Design review: an 80-residue minibinder against a glutamine amidotransferase domain

The target is a glutamine amidotransferase domain-containing protein from Pseudomonadota, and the sequence shown may be only one domain of it. Enzymes of this family typically release ammonia from glutamine and pass it on to a biosynthetic reaction.

Target sequence: MGICLGAQLIATTLGGEVYQGHVKEIGWSRLTITSQGLASPLKHLEHVHVLHWHGDTFDLPESSKRLAGSIYYPNQAFAVGLNILALQFHVEVDPKSLERWLIGHATELNQAKIDILKLRQENVLYGQALLDKAKLLLRDWLNQLIPV

Starting binder sequence: MSEKRSLSDFLNGPPLFVDVGGQRIPISMNPESEEARKDAEELERKVREAIKKNKDKRKAQAEVIRLIKETYLLYLDADQ

Backbone model:
Amino acid sequence: MGICLGAQLIATTLGGEVYQGHVKEIGWSRLTITSQGLASPLKHLEHVHVLHWHGDTFDLPESSKRLAGSIYYPNQAFAVGLNILALQFHVEVDPKSLERWLIGHATELNQAKIDILKLRQENVLYGQALLDKAKLLLRDWLNQLIPV
Amino acid sequence: MSEKRSLSDFLNGPPLFVDVGGQRIPISMNPESEEARKDAEELERKVREAIKKNKDKRKAQAEVIRLIKETYLLYLDADQ
Repeated sequence: MGICLGAQLIATTLGGEVYQGHVKEIGWSRLTITSQGLASPLKHLEHVHVLHWHGDTFDLPESSKRLAGSIYYPNQAFAVGLNILALQFHVEVDPKSLERWLIGHATELNQAKIDILKLRQENVLYGQALLDKAKLLLRDWLNQLIPV
Repeated sequence: MSEKRSLSDFLNGPPLFVDVGGQRIPISMNPESEEARKDAEELERKVREAIKKNKDKRKAQAEVIRLIKETYLLYLDADQ
């Protein structure tokens, strides 16, 4: 499984292209989950906000299944068979990790005119629900892994 | 005190890849803590031993999948 940069690396490794998107996507929002996404471990994310933090996007690898998009980018998640899952957005976020990211990237966020206080406030609103659903997603994904 | 395991320390960043029976299998590990780095190194060692020990391609892949699950569960079960 790959998250954010990990999803982009999986896409590149499997023949997809990674390129700079038309807008930096930073913040909390819901996904547009496809019918194939609802038939996958991503079903657990149907009713939660996820954390976006990326400026690049990707084309889907050949033989992949698109599982989700966002307001700005149609390609936010894909699978190849049962063993490969790629997520452009973050599901692994907890309050301590978010604070480290905010401190470590404060200049970048200010230059992009991102409201850092709003990111913290929205983590209070959405973060625990996301973490709870991410654990269900990860358990389902681990349980579907098979030799090929 | 030992460092606590968190999903953010384990799943953040590009995956490591291993070749098992002609398949590149991504291990979703880019460790950002000393504990996650130790877990990643141990998983990689165990995976290499499993590949060397099991000449049957499917048996090697099954053992690698078992080792991956074992490591991920350290991080799924660590938060309370």

The site on the target combines three kinds of surface. The first is a greasy helical face near the start of the chain, with L5, G6, L9, I10 and T13. The second is a mixed, partly charged area formed by E92, R100, K135, L138 and R139. The third is the C-terminal end, where W141 and L142 lead into the loop L145, I146, P147 and V148.

The starting binder meets this site with three elements. Its helix 1 places L7, L11 and D9 near E92, L138 and R100. Its two strands lay P15, F17, Q23 and P26 along the greasy helix, V148 and I84. Its long helix 3 runs R58, Q61, I65, K69, Y72 and L76 along the C-terminal end, with D77 and D79 forming salt bridges to R139 and K135.

These effects are all read from computed models of the complex and judged at the modelled interface; none has been measured. Each variant below is compared with the template, the best design up to that point, and replaces it only if predicted binding improves.

1. The first variant carries two mutations, P14L in strand 1 and A62E in helix 3. In the template, P14 lies lightly against the target's L5, G6 and L9, and A62 just reaches P147. Predicted binding is unchanged, so the template stays. L14 now rests firmly on L5, and E62 makes fuller contact with P147. Elsewhere, the binder's L7 loses its contact with E92, and K69 loses its hydrogen bond to the backbone of L142. The likely reading is that local gains and distant losses cancel out.

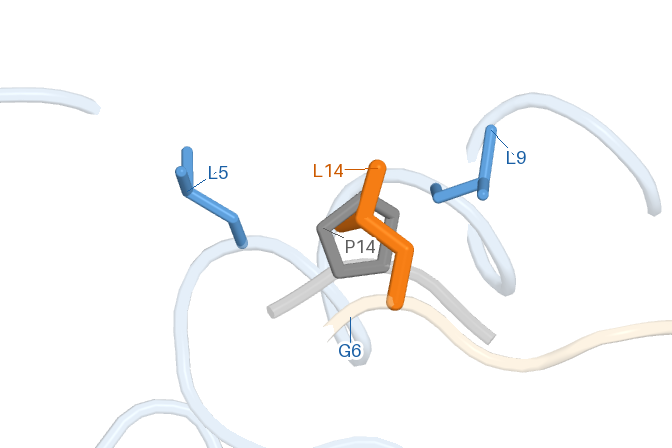
Close-up of P14L, with the old side chain in gray, the new one in orange and target residues L5, G6 and L9 in blue. Dashes in these pictures mark polar contacts in a single prediction; the description keeps to bonds found in a majority of the models.

2. Here the single mutation is N12S, in helix 1. N12 sits at the margin of the interface, with light contact to the target's H90, E92 and W101. The swap leaves predicted binding essentially where it was, and the template is kept. S12 still grazes E92 and W101 but no longer reaches H90. Serine is polar like asparagine, only smaller, and the old contacts were slight, which probably explains why little changes.

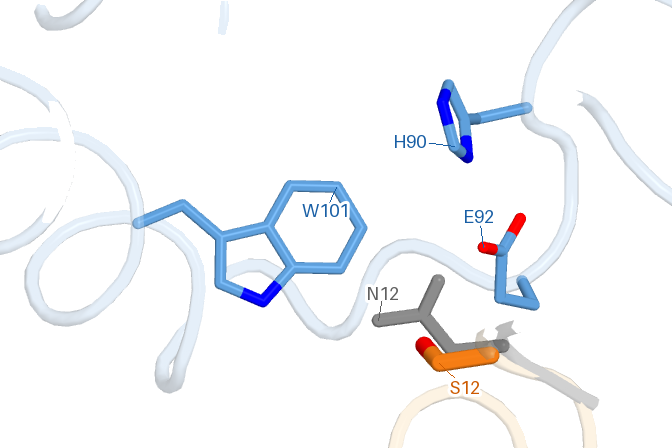
Close-up of N12S, with target residues H90, E92 and W101.

3. This variant pairs L7N in helix 1 with Y72M in helix 3. L7 presses against the target's E92, K135 and L138, while Y72 covers W141 and L142. The pair is predicted to diminish binding, and the template stands. The model no longer settles on a reliable binding mode, so there are no new contacts to interpret. Both mutations alter established contacts, one by putting a polar group in place of a greasy one and the other by removing an aromatic ring. Either could be responsible, and nothing here separates them.

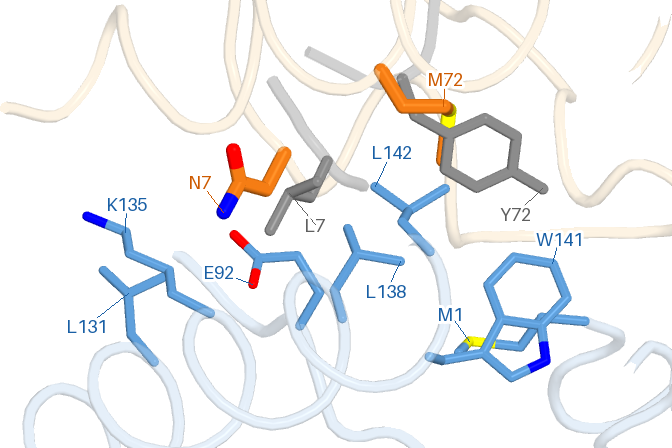
Close-up of L7N and Y72M, with target residues M1, E92, L131, K135, L138, W141 and L142.

4. Two mutations are made together: N12Q in helix 1 and D79G near the end of helix 3. N12 has only its light contacts with H90, E92 and W101, whereas D79 lies against K135 and forms a salt bridge with it. Predicted binding does not move, and the template is retained. Q12 sits more firmly on E92 and W101, while G79 keeps only a trace of contact with K135. The salt bridge from the binder's D9 to R100 and the contact of R58 with P147 also disappear. The contacts do not explain how so many losses come at no predicted cost.

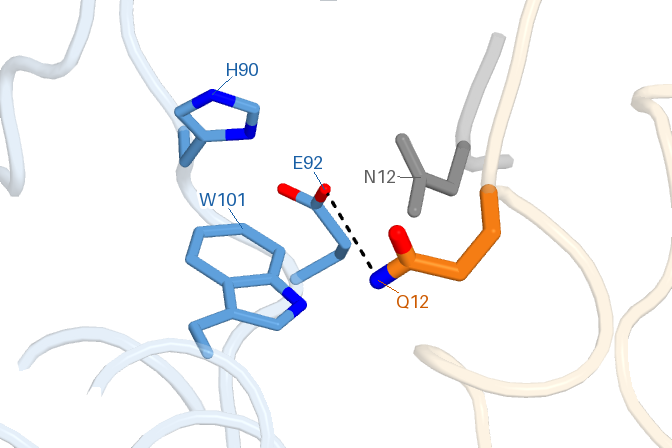
Close-up of N12Q, with target residues H90, E92 and W101.

5. Both mutations fall in helix 1: L7M and L11D. L7 touches E92, K135 and L138 on the target, and L11 lies against I3, E92 and L138. Predicted binding is sharply reduced, and the template remains. The model gives no dependable placement for the new side chains. A plausible cause is the negative charge of D11, which suits neither greasy I3 and L138 nor the like-charged E92. L7M is the milder change in character, but its share of the loss is not isolated.

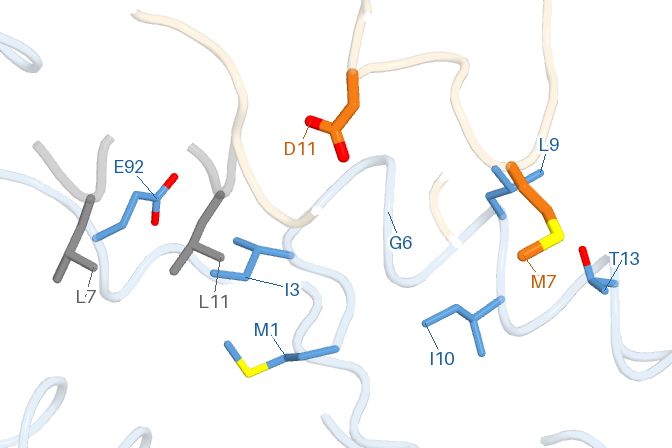
Close-up of L7M and L11D, with the variant laid onto the earlier design's pose and target residues M1, I3, G6, L9, I10, T13 and E92.

6. This variant combines N12S in helix 1 with R58F in helix 3. N12 makes its usual light contacts, and R58 lies against P147 in the target's C-terminal loop. The pair is predicted to boost binding, and the variant becomes the new template, carrying S12 and F58. F58 still rests on P147, S12 stays close to E92 and W101, and the binder's S8 gains a hydrogen bond to D94. Since N12S made no difference alone in this same background, R58F is the likelier source of the gain. An aromatic ring is probably a better partner for a proline than a charged arginine.

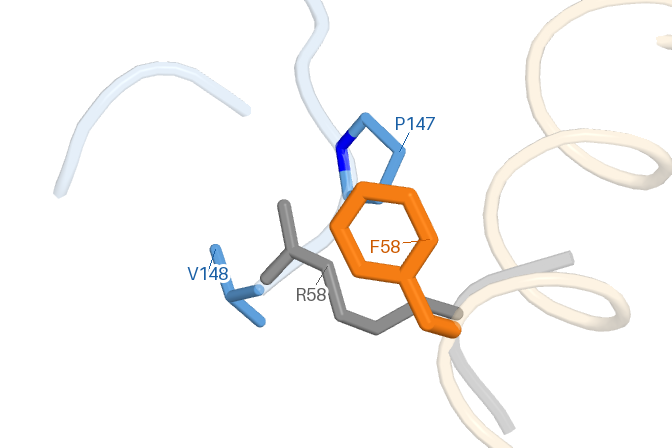
Close-up of R58F, with target residues P147 and V148.

7. The mutations are L11R in helix 1 and F17H in strand 1. In the current template L11 covers I3 and E92, and F17 lies on T13. Predicted binding is reduced, so the template does not change. R11 finds no lasting partner on the target, and H17 only brushes I10. The surroundings rearrange too: L7 picks up A134, S8 trades E92 for D94, and S12 forms a hydrogen bond to H90, but D9 loses its salt bridge with R100 and P15 loses G6. Putting polar side chains where greasy ones sat likely weakens this side of the interface, though the two effects cannot be divided.

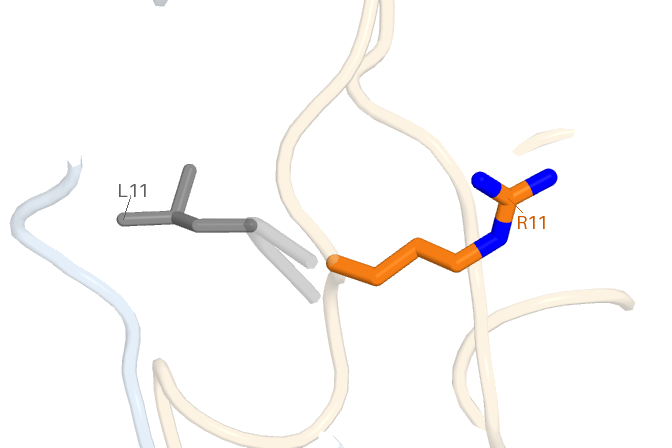
Close-up of L11R, with the old binder laid onto the new pose; no target residue is close enough to be drawn.

8. A single mutation, Q80W, alters the last residue of the binder. Q80 lies in the loop after helix 3 and has no lasting contact with the target. The mutation is predicted to diminish binding, and the template is kept. W80 does land on L131 and K135, and the binder's S6 gains a hydrogen bond to D94. No contact is seen to be lost, so the contacts do not explain the decline. Added contact is evidently no guarantee of a better prediction.

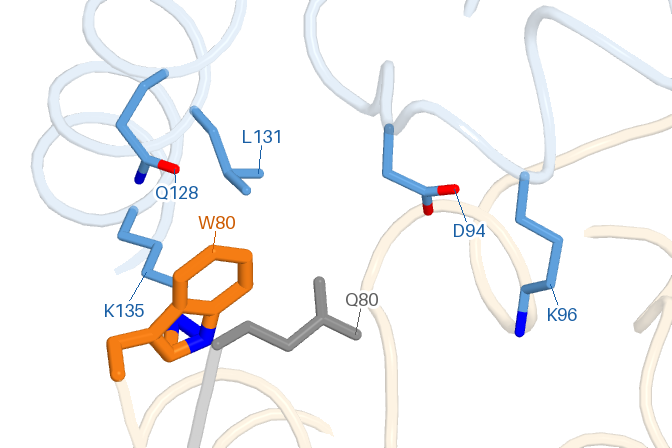
Close-up of Q80W, with target residues D94, K96, Q128, L131 and K135.

9. This variant joins F17D in strand 1 with L73E in helix 3. F17 rests on T13, and L73 has only slight contact with R139. Binding is predicted to fall steeply, and the template holds. D17 makes no lasting contact, while E73 forms a salt bridge with R139. The whole binder shifts on the target, and P26 loses I10 as Y72 loses W141. A charged aspartate is probably a poor replacement for phenylalanine beside a largely greasy helix. The new salt bridge, at any rate, does not rescue the pair.

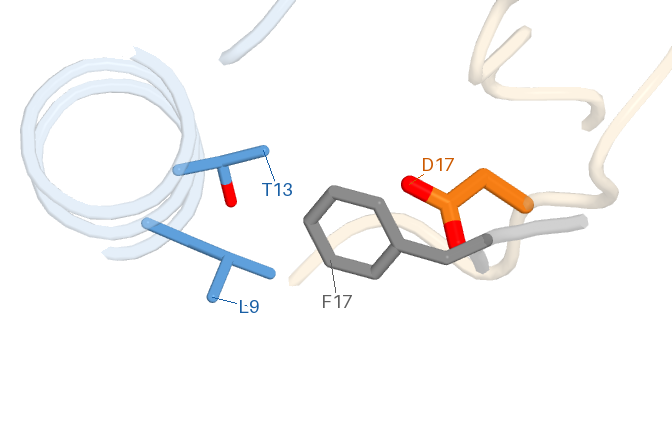
Close-up of F17D, with target residues L9 and T13.

10. P14L and A62E are made together again, this time in the template that carries S12 and F58. P14 has slight contact with L5 and L9, and A62 has slight contact with P147. Predicted binding is improved, and both mutations are carried forward in a new template. L14 settles on L5 and E62 on P147, much as in the first background. What differs is elsewhere: S8 gains a hydrogen bond to the backbone of E92, and the binder's E32 forms a salt bridge with R100. The benefit therefore seems to depend on the background, and neither mutation can claim it alone.

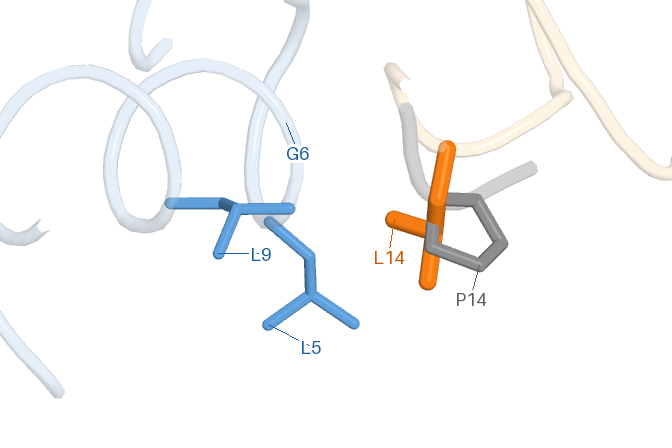
Close-up of P14L in the newer background, with target residues L5, G6 and L9.

11. Two positions in helix 3 change: F58V and K69Y. F58 lies against P147, while K69 rests on L142 and hydrogen-bonds to its backbone. Predicted binding is greatly reduced, and the template stays. No trustworthy arrangement of the new residues emerges. The variant removes an aromatic ring at one position and a positive charge at the other, and either loss may matter.

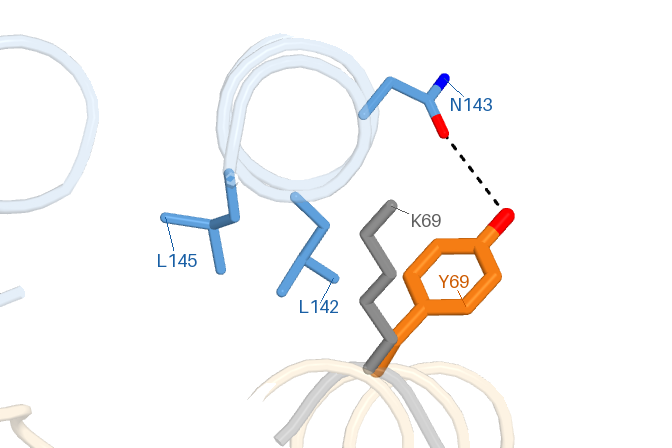
Close-up of K69Y, with target residues L142, N143 and L145.

12. The only mutation is Q61L, in the middle of helix 3. Q61 does two jobs, lying against P147 and hydrogen-bonding to the backbone of V148. Predicted binding is reduced, and the template is unchanged. L61 keeps the contact with P147 but, having no polar group, cannot keep the hydrogen bond, which is the likely reason for the drop. Several greasy contacts appear elsewhere, with L11 and M29 both reaching M1 and R24 reaching T13. Against them, E32 loses its salt bridge with R100, and the backbone of L76 loses its hydrogen bond to R139.

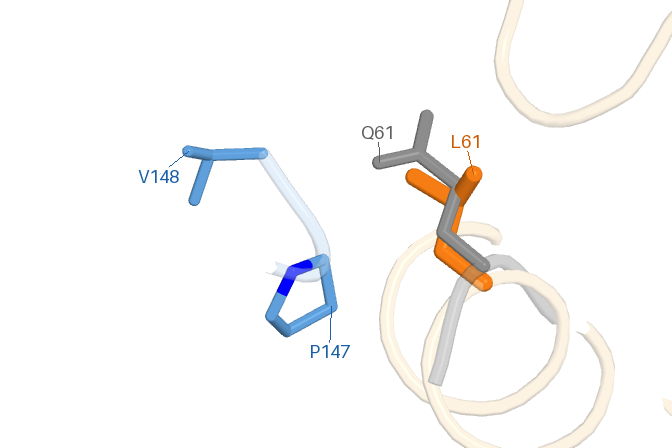
Close-up of Q61L, with target residues P147 and V148.

13. L14I in strand 1 is combined with K69A in helix 3. L14 sits on L5, and K69 both covers L142 and hydrogen-bonds to its backbone. The result is a large predicted loss of binding, and the template is retained. The model offers no reliable pose from which to read new contacts. Alanine is short and uncharged, so it cannot do what lysine did at position 69. The effect of isoleucine at position 14 remains unknown.

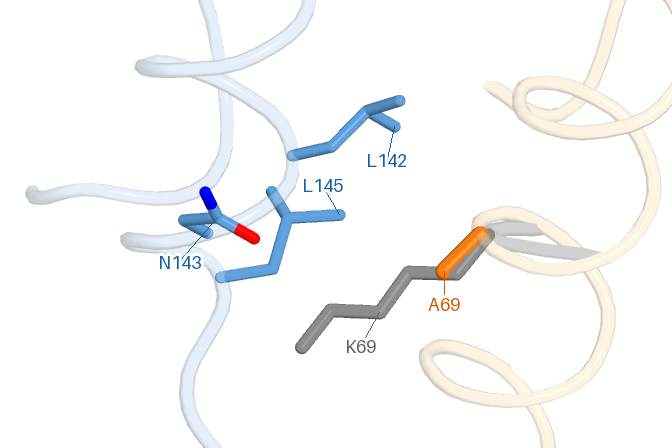
Close-up of K69A, with the variant laid onto the earlier design's pose and target residues L142, N143 and L145.

14. The mutations are E32V, in a loop, and E62Q, in helix 3. E32 forms a salt bridge with R100, and E62 rests on P147. Predicted binding is unchanged, and the template is kept. V32 hardly meets R100, Q62 holds on to P147, and P26 loses I10. The pair suggests that neither negative charge is essential here, since a neutral side chain of similar size serves at 62 and the salt bridge at 32 can go without visible cost.

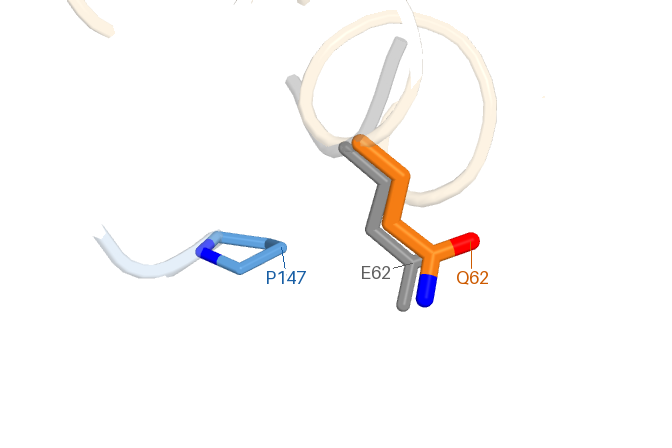
Close-up of E62Q, with target residue P147.

15. This variant carries S8K in helix 1 and E62I in helix 3. S8 is small but well connected, touching E92, hydrogen-bonding to its backbone and forming another hydrogen bond to S97. E62 lies on P147. Predicted binding drops heavily, and the template remains. The new side chains have no dependable position in the model. Lysine is much larger than serine and may not fit the same close contacts, but the part played by E62I is not resolved.

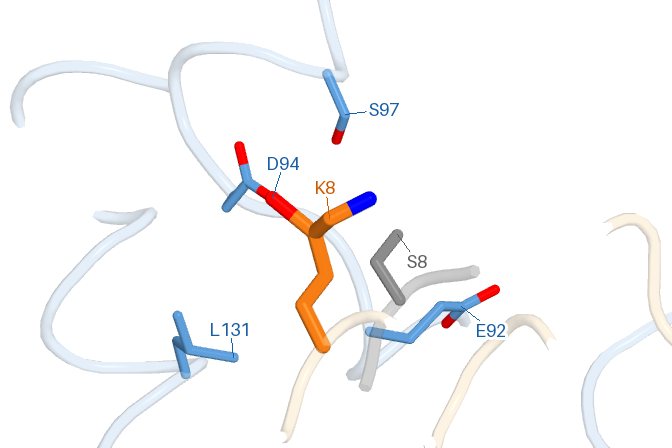
Close-up of S8K, with target residues E92, D94, S97 and L131.

16. Helix 3 takes both mutations, Q61V and I68W. Q61 contacts P147 and hydrogen-bonds to the backbone of V148, while I68 lightly touches L142 and L145. Binding is predicted to be far weaker, and the template stands. Once more, no settled pose is available. Valine lacks the polar group that glutamine uses, which agrees with the loss seen for leucine at this position. The much bulkier tryptophan at 68 may add to the damage.

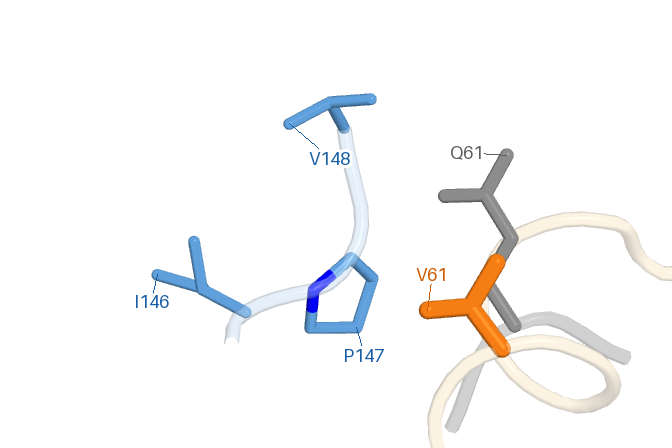
Close-up of Q61V, with the variant laid onto the earlier design's pose and target residues I146, P147 and V148.

17. One mutation is made, Q23M in strand 2. Q23 lies against V148, near the very end of the target chain. Predicted binding is greatly improved, and the variant becomes the template. M23 keeps the contact with V148, where a greasy side chain is probably a better match than a polar one. The neighbouring strand contacts also grow, with F17 reaching L14 and I84 and I25 reaching N83. Three contacts are given up: P26 with I10, E32 with R100, and E62 with P147. As this is a single mutation, the gain belongs to it.

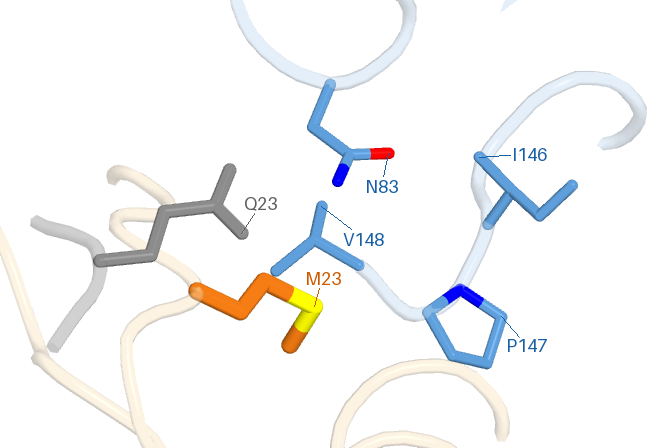
Close-up of Q23M, with target residues N83, I146, P147 and V148.

18. Q61F is tried alone in the new template. Q61 still pairs its contact on P147 with a hydrogen bond to the backbone of V148. Predicted binding is severely reduced, and the template stays. F61 has only a faint contact with N83, and the binder moves as a whole. F17 loses L14 and I84, and I25 loses N83. Phenylalanine is bulkier than glutamine and cannot replace its polar group, so both size and polarity may count against it.

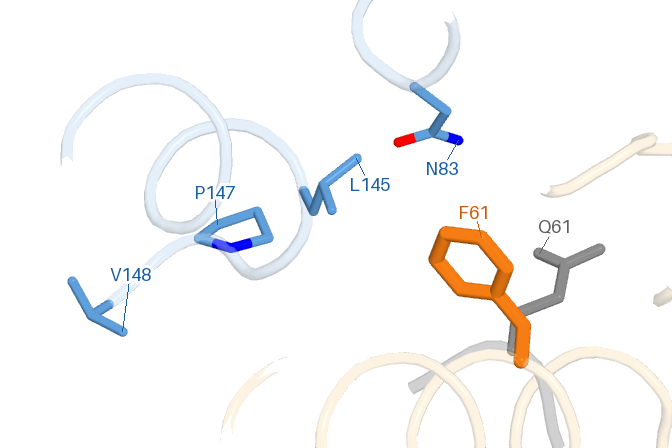
Close-up of Q61F, with target residues N83, L145, P147 and V148.

19. The mutation is K69I, in helix 3. In this template K69 rests on L142 without the earlier hydrogen bond. Predicted binding is again sharply reduced, and the template is not replaced. No reliable pose is found for I69. Isoleucine is greasy but shorter and uncharged, so the length or charge of lysine probably matters. The single contact with L142 does not fully explain so large an effect.

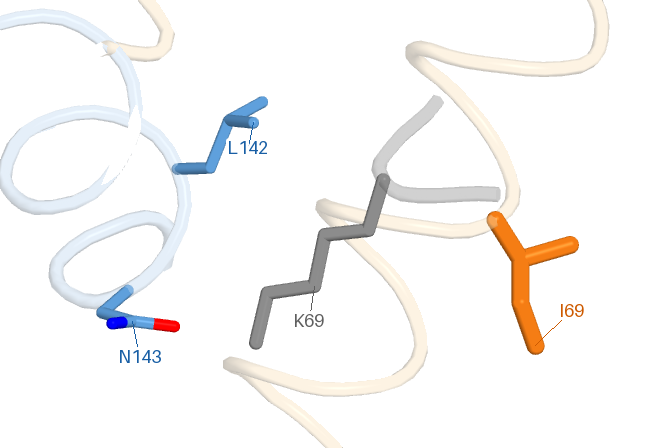
Close-up of K69I, with the variant laid onto the earlier design's pose and target residues L142 and N143.

The best design overall is the one from paragraph 17. It differs from the start by N12S, P14L, Q23M, R58F and A62E, and its predicted binding is far better than that of the starting design.

Final binder sequence: MSEKRSLSDFLSGLPLFVDVGGMRIPISMNPESEEARKDAEELERKVREAIKKNKDKFKAQEEVIRLIKETYLLYLDADQ

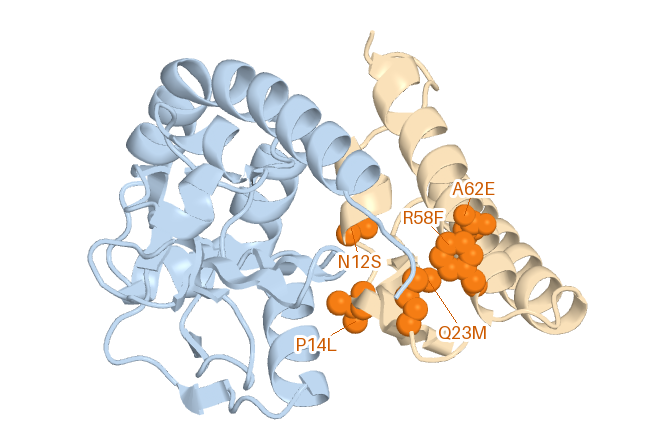
The whole final complex, with the target in pale blue, the binder in pale orange and the side chains that differ from the start as orange spheres.

What this target wants from a binder

The predictions favor a binder that covers the target's C-terminal loop with greasy side chains and keeps a few well-placed polar ones. Position 23 gives the clearest lesson: against V148, methionine is strongly preferred to glutamine. At position 58, phenylalanine on P147 appears better than arginine, and the variant that replaces it with valine does badly, although K69Y is made at the same time.

Greasy character should not be extended to position 61. Leucine and phenylalanine each lower predicted binding on their own, and valine fails alongside I68W. A side chain that can both touch P147 and hydrogen-bond to the backbone of V148 is favored, and glutamine does this. Lysine is likewise favored at position 69 beside L142. Isoleucine is harmful there by itself, and alanine and tyrosine appear only in variants that fail.

On the other side of the interface, the predictions favor keeping L7 and L11 greasy near L138, I3 and E92, and F17 aromatic against I10, T13, L14 and I84. Every replacement tried at these three positions lowers predicted binding, but always with a second mutation present, so the individual costs are uncertain. The same caution applies to small S8, with its hydrogen bonds to S97 and the backbone of E92, and to Y72 on W141 and L142. L14 and E62 help only as a pair, and only in the later background.

Some positions look forgiving. Position 12 accepts asparagine, serine or glutamine, and the salt bridges made by E32 and D79 can be lost in paired variants without a predicted penalty. P15, I65, L76 and D77 contact the target in the final model but were never varied, so their importance is untested. The main things to avoid are charge in the greasy patches, loss of the polar group at 61 or of the lysine at 69, and bulk added at the chain end merely to gain contact, as Q80W shows.